# Nanobody design against a bacterial DUF5069 domain-containing protein

Target sequence: MDLRTSRPRSPYATVGGIRFLPRTIDKMRAHLSGTAGDYVAHTGASRTIFRLFGISSGTFEEIVKANQTDEEILVALMGVKKLTPAEIDRFSNGLFMRVACWWLRNDCDPS

Starting nanobody, numbered sequentially along the chain: QVQLVESGGGLVQAGDSLRLSCAASGRTFSIGSMGWFRQAPGKERERVASILILFGITDYADSVKGRFTISRDNAKRTLYLQMNTLKPEDTAVYYCAAGDFDRFPYWGQGTQVTVSS

Structure prediction before any mutation:
Amino acid sequence: MDLRTSRPRSPYATVGGIRFLPRTIDKMRAHLSGTAGDYVAHTGASRTIFRLFGISSGTFEEIVKANQTDEEILVALMGVKKLTPAEIDRFSNGLFMRVACWWLRNDCDPS
Amino acid sequence: QVQLVESGGGLVQAGDSLRLSCAASGRTFSIGSMGWFRQAPGKERERVASILILFGITDYADSVKGRFTISRDNAKRTLYLQMNTLKPEDTAVYYCAAGDFDRFPYWGQGTQVTVSS
Repeated sequence: MDLRTSRPRSPYATVGGIRFLPRTIDKMRAHLSGTAGDYVAHTGASRTIFRLFGISSGTFEEIVKANQTDEEILVALMGVKKLTPAEIDRFSNGLFMRVACWWLRNDCDPS
Repeated sequence: QVQLVESGGGLVQAGDSLRLSCAASGRTFSIGSMGWFRQAPGKERERVASILILFGITDYADSVKGRFTISRDNAKRTLYLQMNTLKPEDTAVYYCAAGDFDRFPYWGQGTQVTVSS
């Protein structure tokens, strides 16, 4: 994915109910290909995903590198830390995520 | 349109401290995050520290944790980097950057920090 000429998925998009995770994956994939442009994969709002799973950005990078689909990445993340539905709901619908999603709502792939 | 101007760089000895400043001007109400990056000769630019302004959430590269502190004076629209216990490997041009929750489109000109042994 080349984020110098396109936009990542919506901040509202989910994988396994986890909001922002598809967008975080897109940025990391672009980083790994050297095509992230102005997007940052290791800091910013991506850190909330790393904190949710109790991992470093480097660990997330390795998981994305090793897996081809969003679902495979989610399985790997859950293997590091299993999240309950309540934890997912608090993260995806919490104040930070609502503010971040509203802020970024127009900076995304229209699909 | 955001302009960023760094200051506070210089030549210091190993073990010394420096405080970098970054003054932001222009349409700064749209800035959701700011950060410090550095680039040593022959190396790629790397993240040093960042802050998500609304929530005060900070992030540091492992190489600077416990030694560097990022902070912001909201009234002055100024970002700071307090660098303690400086090492020769901290020698680099330090850049201030600004953007939203996941992009940094705005960059300063850089300020040189040189740490001699």

All structures and outcomes here are computed predictions, not laboratory measurements.

## Variant 1

In the binder's CDR3, Phe101 lies against target Phe96 and Trp103, Asp102 pairs with target Arg23 and Lys27, and Arg103 with target Asp107. What do F101Y, D102Y and R103F do?

The model finds binding far less likely and cannot place the variant reliably. Losing the salt bridges is a plausible cause, though no substitution is tested alone. The starting design remains the current lead.

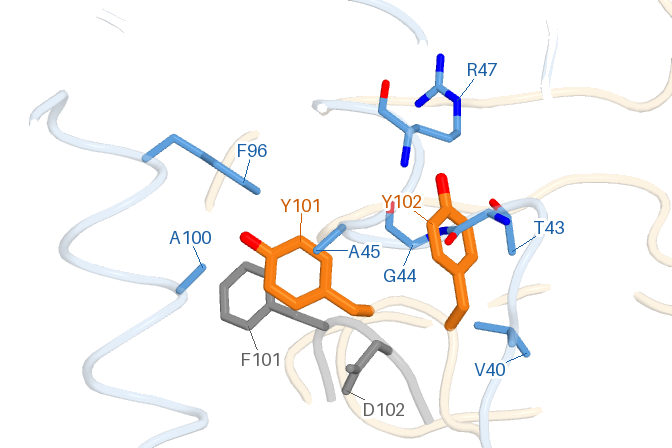
F101Y and D102Y overlaid on the earlier pose near target Val40, Ala45 and Phe96, with old side chains gray, new ones orange and target residues blue. Each close-up shows one of several predicted models, with close polar atoms joined by dashes; the text counts only contacts that most of the models share.

## Variant 2

In CDR2, binder Leu52 touches target Gly44 and Phe96, while Phe55 meets target Phe96 and Val99. How do L52M and F55M fare?

Predicted binding becomes less likely, so neither is kept. Met52 preserves its neighbors, but Met55 misses Val99, and binder Phe101 loses target Ala45. Flexible methionines may fill this hydrophobic patch less well.

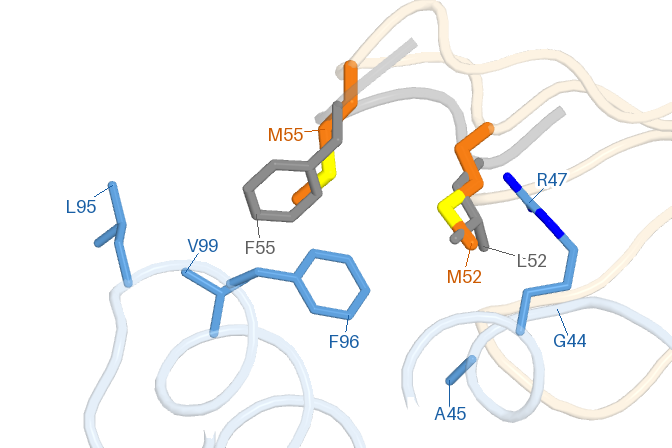
L52M and F55M beside target Gly44, Phe96 and Val99.

## Variant 3

Binder Asp59 hydrogen-bonds to target Thr43 and pairs with target Arg47; binder Phe104 rests on target Val40. What follows from D59E and F104Y?

The modelled likelihood of binding hardly changes, and the current lead stands. Tyr104 keeps the old contacts. Glu59 adds a salt bridge to target Arg51, perhaps offsetting lost hydrogen bonds from binder positions 50 and 59 to Thr43.

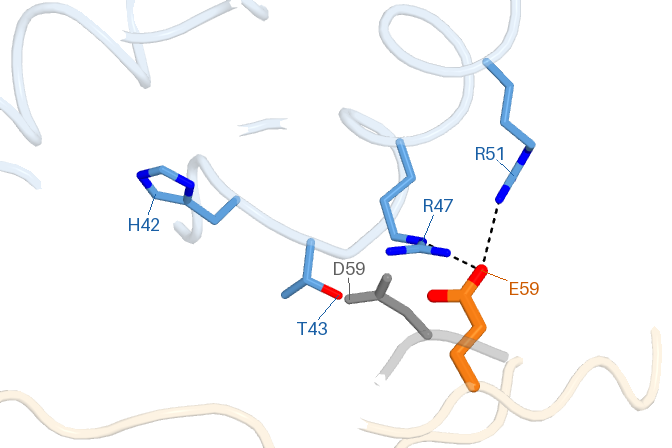
D59E with target Thr43, Arg47 and Arg51.

## Variant 4

Binder Ile31 grazes target Trp103, and Asp102 bridges target Arg23 and Lys27. What is the effect of I31L and D102E?

This variant is far less likely to bind, by the model, and is dropped. No dependable pose emerges. Glutamate keeps the charge but is longer, so the site may need aspartate's exact reach.

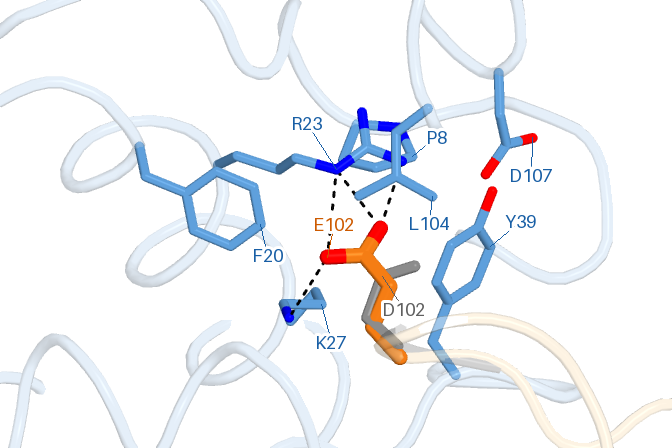
D102E among target Arg23, Lys27 and Tyr39.

## Variant 5

Binder Leu54 brushes target Val99, Arg103 contacts target Asp38, Tyr39 and Asp107, and Pro105 skims Asp38. How does the design respond to L54Q, R103S and P105E?

Binding is predicted to be much less likely, leaving the current lead in place. The pose is uncertain. Serine cannot form a salt bridge with Asp107, and Glu105 may repel Asp38.

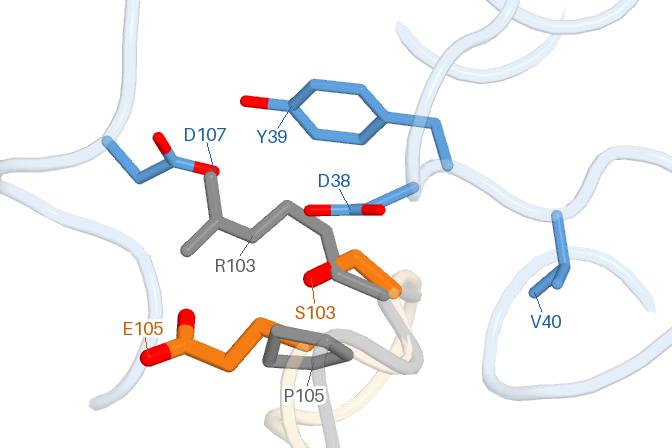
R103S and P105E near target Asp38, Tyr39 and Asp107.

## Variant 6

Binder Leu52, Ile57 and Phe101 all touch target Phe96. What happens with L52I, I57L and F101Y?

The model rates this variant more likely to bind, and it becomes the current lead. All three still meet Phe96, and Tyr101 also reaches target Leu104 while keeping its backbone hydrogen bond to target Ala45. A closer hydrophobic fit may be responsible, though the credit cannot be divided.

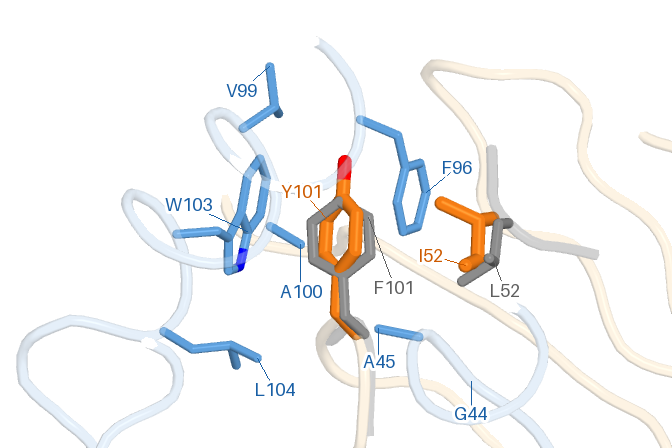
F101Y and L52I with target Ala45, Phe96, Trp103 and Leu104.

## Variant 7

Binder Gly32 sits at the edge of target Trp103, Ser50 hydrogen-bonds to target Thr43, and Phe55 covers target Phe96 and Val99. What comes of G32Y, S50Q and F55M?

The computed chance of binding falls sharply, and all three are discarded. The model settles on no reliable arrangement, possibly because larger side chains at 32 and 50 crowd the interface.

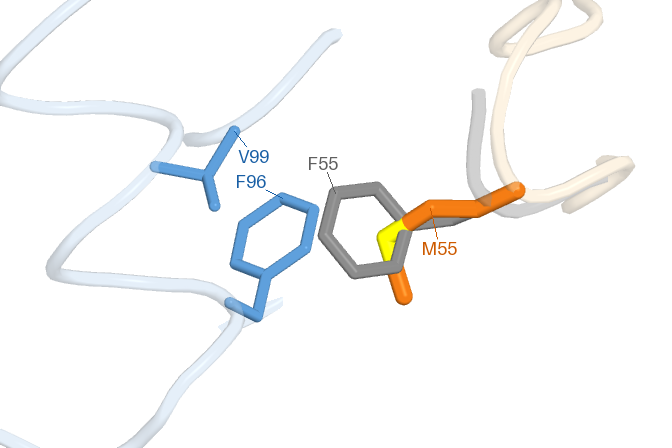
F55M overlaid on the earlier pose beside target Phe96 and Val99.

## Variant 8

Binder Phe29 has no consistent target contact, and Leu54 only brushes target Val99. Where do F29D and L54R take the design?

Binding becomes more likely in the model, and both are carried forward. Asp29 lightly touches target Trp103, while Arg54 settles against Val99. Arginine's long hydrocarbon stem may cover that valine while leaving its charge in water.

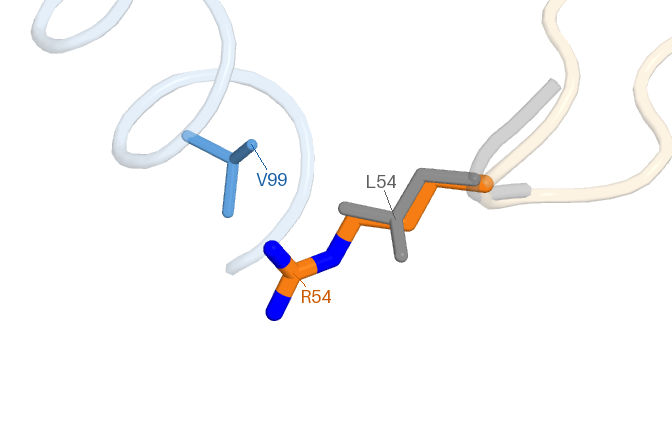
L54R next to target Val99.

## Variant 9

In CDR1, binder Ile31 and Gly32 each graze target Trp103. What do I31L and G32A change?

The result is more likely to bind, by the model, and takes over as the current lead. Leu31 remains peripheral, but Ala32 rests against the tryptophan. Its methyl group may fill a small gap, outweighing lost contacts between binder Ile52 and target Gly44 and between binder Asp100 and Trp103. Leu31 also appears in variant 4, which casts suspicion on D102E there.

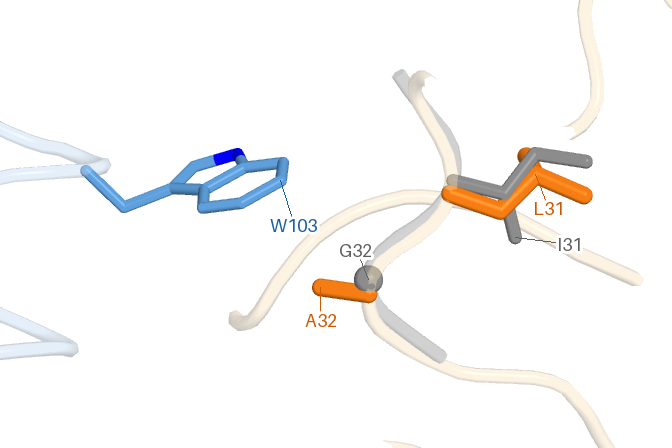
G32A and I31L beside target Trp103.

## Variant 10

Binder Asp102 pairs with target Arg23 and Lys27, and Phe104 lies on target Val40. What is the result of D102A and F104R?

The model makes binding far less likely, so the current lead stays. Backbone hydrogen bonds at both positions survive, but the salt bridges and the side-chain contact with Val40 vanish. The pose shifts, pulling binder Arg47 and Ser50 off target Thr43. The replaced side chains probably help anchor CDR3.

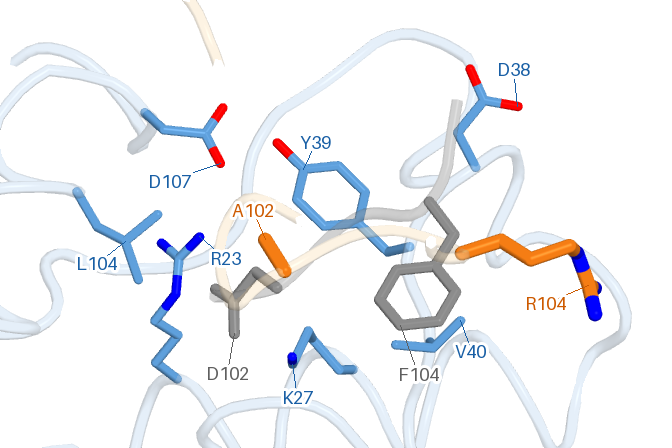
D102A and F104R with target Arg23, Lys27, Asp38 and Val40.

## Variant 11

Binder Asp100 skims target Trp103 and Leu104; binder Phe104 touches target Val40 and bonds through its backbone to target Asp38. How do D100K and F104M turn out?

They leave the design much less likely to bind in the prediction and are set aside. Without a trustworthy pose, either the charge reversal or the missing ring could be responsible.

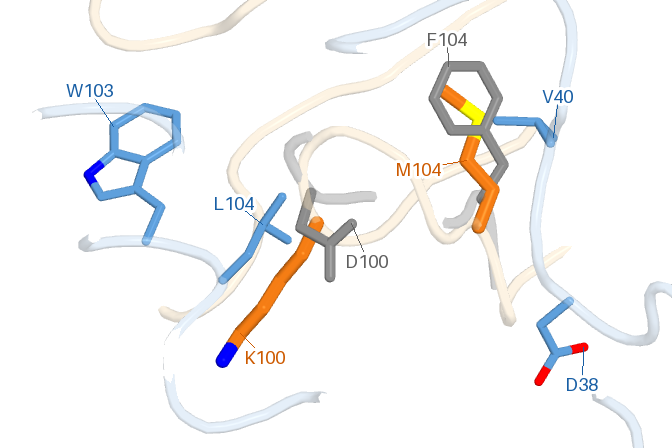
F104M and D100K near target Asp38, Val40, Trp103 and Leu104.

## Variant 12

Binder Ala32 rests against target Trp103, and Phe104 against target Val40. What do A32S and F104W bring?

By the model, binding is less likely, and neither is adopted. Binder Trp104 adds contact with target Thr43, but Ser32 only grazes Trp103, and binder Asp100 lies near the like-charged target Asp107. A polar hydroxyl may suit the target's tryptophan less than a methyl does.

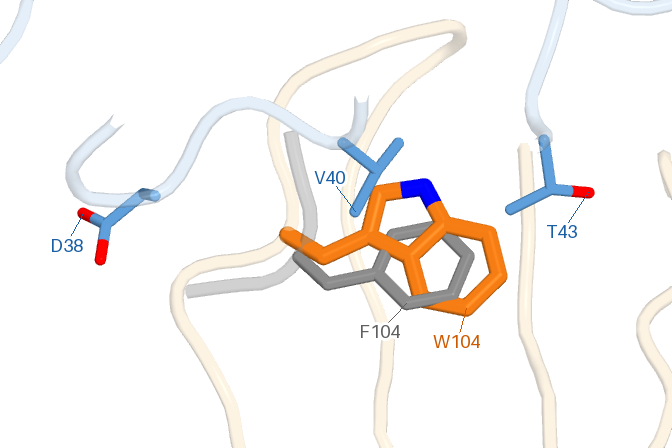
F104W with target Asp38, Val40 and Thr43.

## Variant 13

Binder Ser50 hydrogen-bonds to target Thr43 and Arg47, while Phe104 covers target Val40. How does S50D combined with F104W compare?

This variant is about as likely to bind as the current lead, by the model, and does not replace it. Asp50 forms a salt bridge with Arg47 and Trp104 again reaches Thr43, but binder Asp59 loses its Thr43 hydrogen bond. Tryptophan seems tolerable, pointing tentatively to A32S in variant 12.

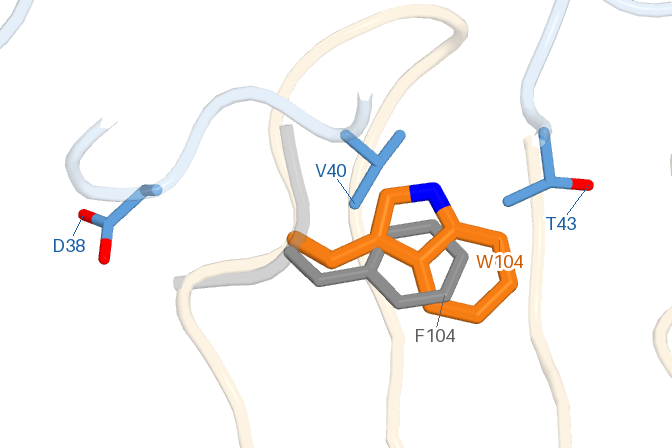
F104W beside target Asp38, Val40 and Thr43.

## Variant 14

Binder Ile52 contacts target Arg47 and Phe96, and Asp59 contacts target Thr43 and Arg47. What happens with I52M and D59Y?

The predicted likelihood of binding drops steeply, and both are rejected. Met52 trades Arg47 for target Gly44, and Tyr59 loses the Thr43 hydrogen bond. Binder Arg54 and Tyr101 also lose target Val99 and Ala45, respectively. Variants 3 and 13 tolerate losing that hydrogen bond, so the missing negative charge or altered packing may matter more.

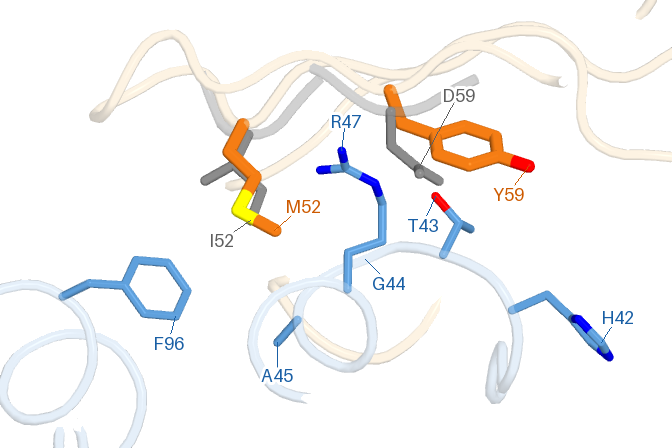
I52M and D59Y with target Thr43, Gly44, Arg47 and Phe96.

## Variant 15

Binder Ser30 brushes target Trp103, while Asp59 hydrogen-bonds to target Thr43 and lies against target Arg47. What effect do S30N and D59G have?

Binding is less likely according to the model, so the current lead holds. Asn30 stays marginal, while Gly59 loses Thr43 and scarcely reaches Arg47. Removing the acid beside that arginine is the likelier cause.

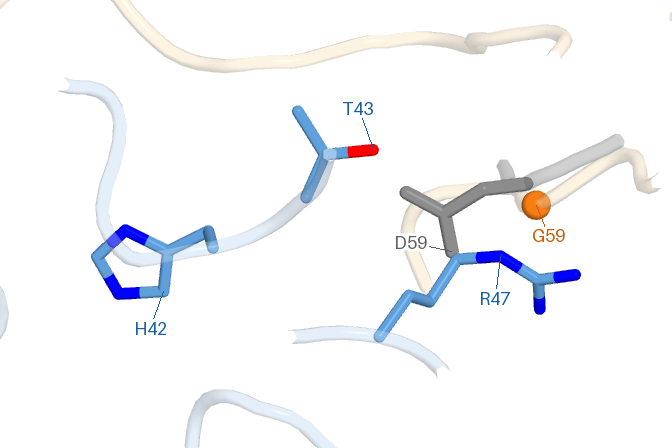
D59G near target His42, Thr43 and Arg47.

## Variant 16

Binder Arg54 touches target Val99, Phe55 spans target Leu95, Phe96 and Val99, and Arg103 pairs with target Asp107. How do R54M, F55P and R103K perform?

The model judges the variant less likely to bind, and it is not kept. Lys103 preserves the salt bridge, but Met54 only grazes Phe96, and Pro55 retains just that residue. Uncovering Leu95 and Val99 probably explains the decline.

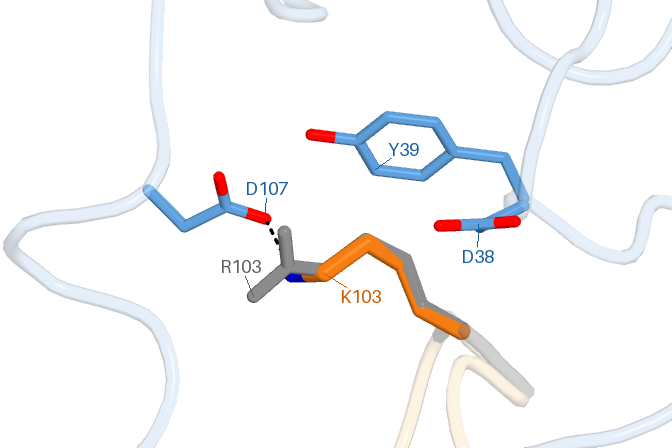
R103K with target Asp38, Tyr39 and Asp107.

## Variant 17

Binder Ser30 skims target Trp103, Leu57 lies against target Arg47 and bonds to it through the backbone, and Arg103 pairs with target Asp107. What follows from S30D, L57F and R103I?

Modelled binding becomes far less likely, leaving the current lead unchanged. No convincing pose is found. As in variants 1 and 5, position 103 loses its positive charge, a recurring suspect although never isolated.

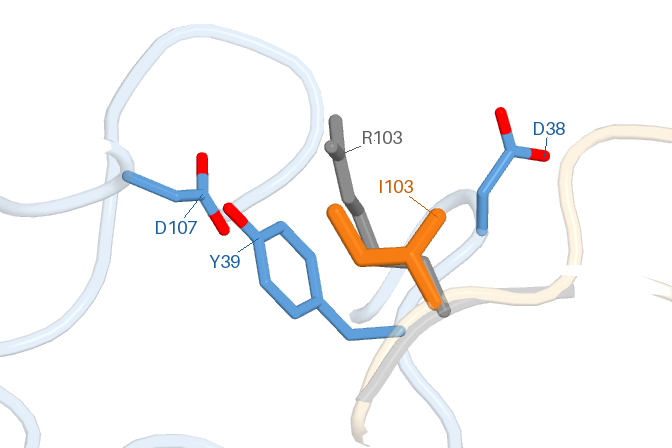
R103I near target Asp38, Tyr39 and Asp107.

## Variant 18

Binder Ile51 lightly touches target Arg47, and Asp100 grazes target Trp103 and Leu104. What do I51L and D100P do?

The variant is far less likely to bind, by the model, and is dropped. Neither new residue holds a target contact, and binder Ile52, Arg54 and Phe55 lose target Phe96, Val99 and Leu95, respectively, despite new contacts elsewhere. Proline may reshape CDR3, or Leu51 may disturb CDR2.

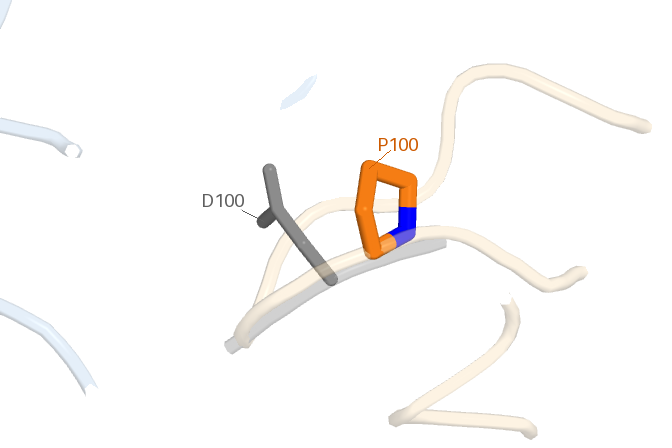
D100P, with the old binder overlaid on the new pose and no target residue close enough to draw.

## What this target wants

The best design is variant 9, carrying F29D, I31L, G32A, L52I, L54R, I57L and F101Y. By the model, it is far more likely to bind than the starting nanobody, with moderate confidence in the interface.

Final sequence: QVQLVESGGGLVQAGDSLRLSCAASGRTDSLASMGWFRQAPGKERERVASIIIRFGLTDYADSVKGRFTISRDNAKRTLYLQMNTLKPEDTAVYYCAAGDYDRFPYWGQGTQVTVSS

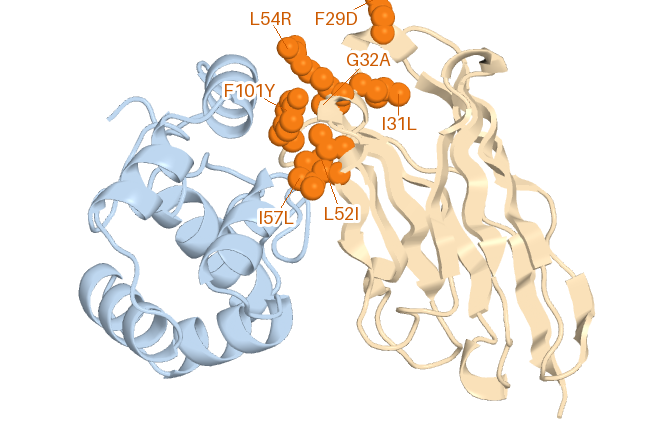
The final complex, with the target pale blue, the binder pale orange and side chains that differ from the start as orange spheres.

The predictions favor a CDR3 with an aromatic residue at 101 against target Phe96 and Trp103, aspartate at 102 for target Arg23 and Lys27, a positive charge at 103 for target Asp107, and an aromatic ring at 104 over target Val40.

In CDR2, they favor Ile52, the stem of Arg54 and the ring of Phe55 across the target's Leu95, Phe96 and Val99 patch. Target Thr43 and Arg47 suit a small polar residue at binder position 50 and an acid at 59, with binder Leu57 alongside Arg47. In CDR1, a small nonpolar Ala32 suits target Trp103.

The changes to avoid, inferred from combined substitutions, are replacing binder Asp102 even with glutamate, removing the charge at 59 or 103, losing the ring at 55 or 104, and introducing methionine at 52, bulk at 32, or lysine or proline at 100.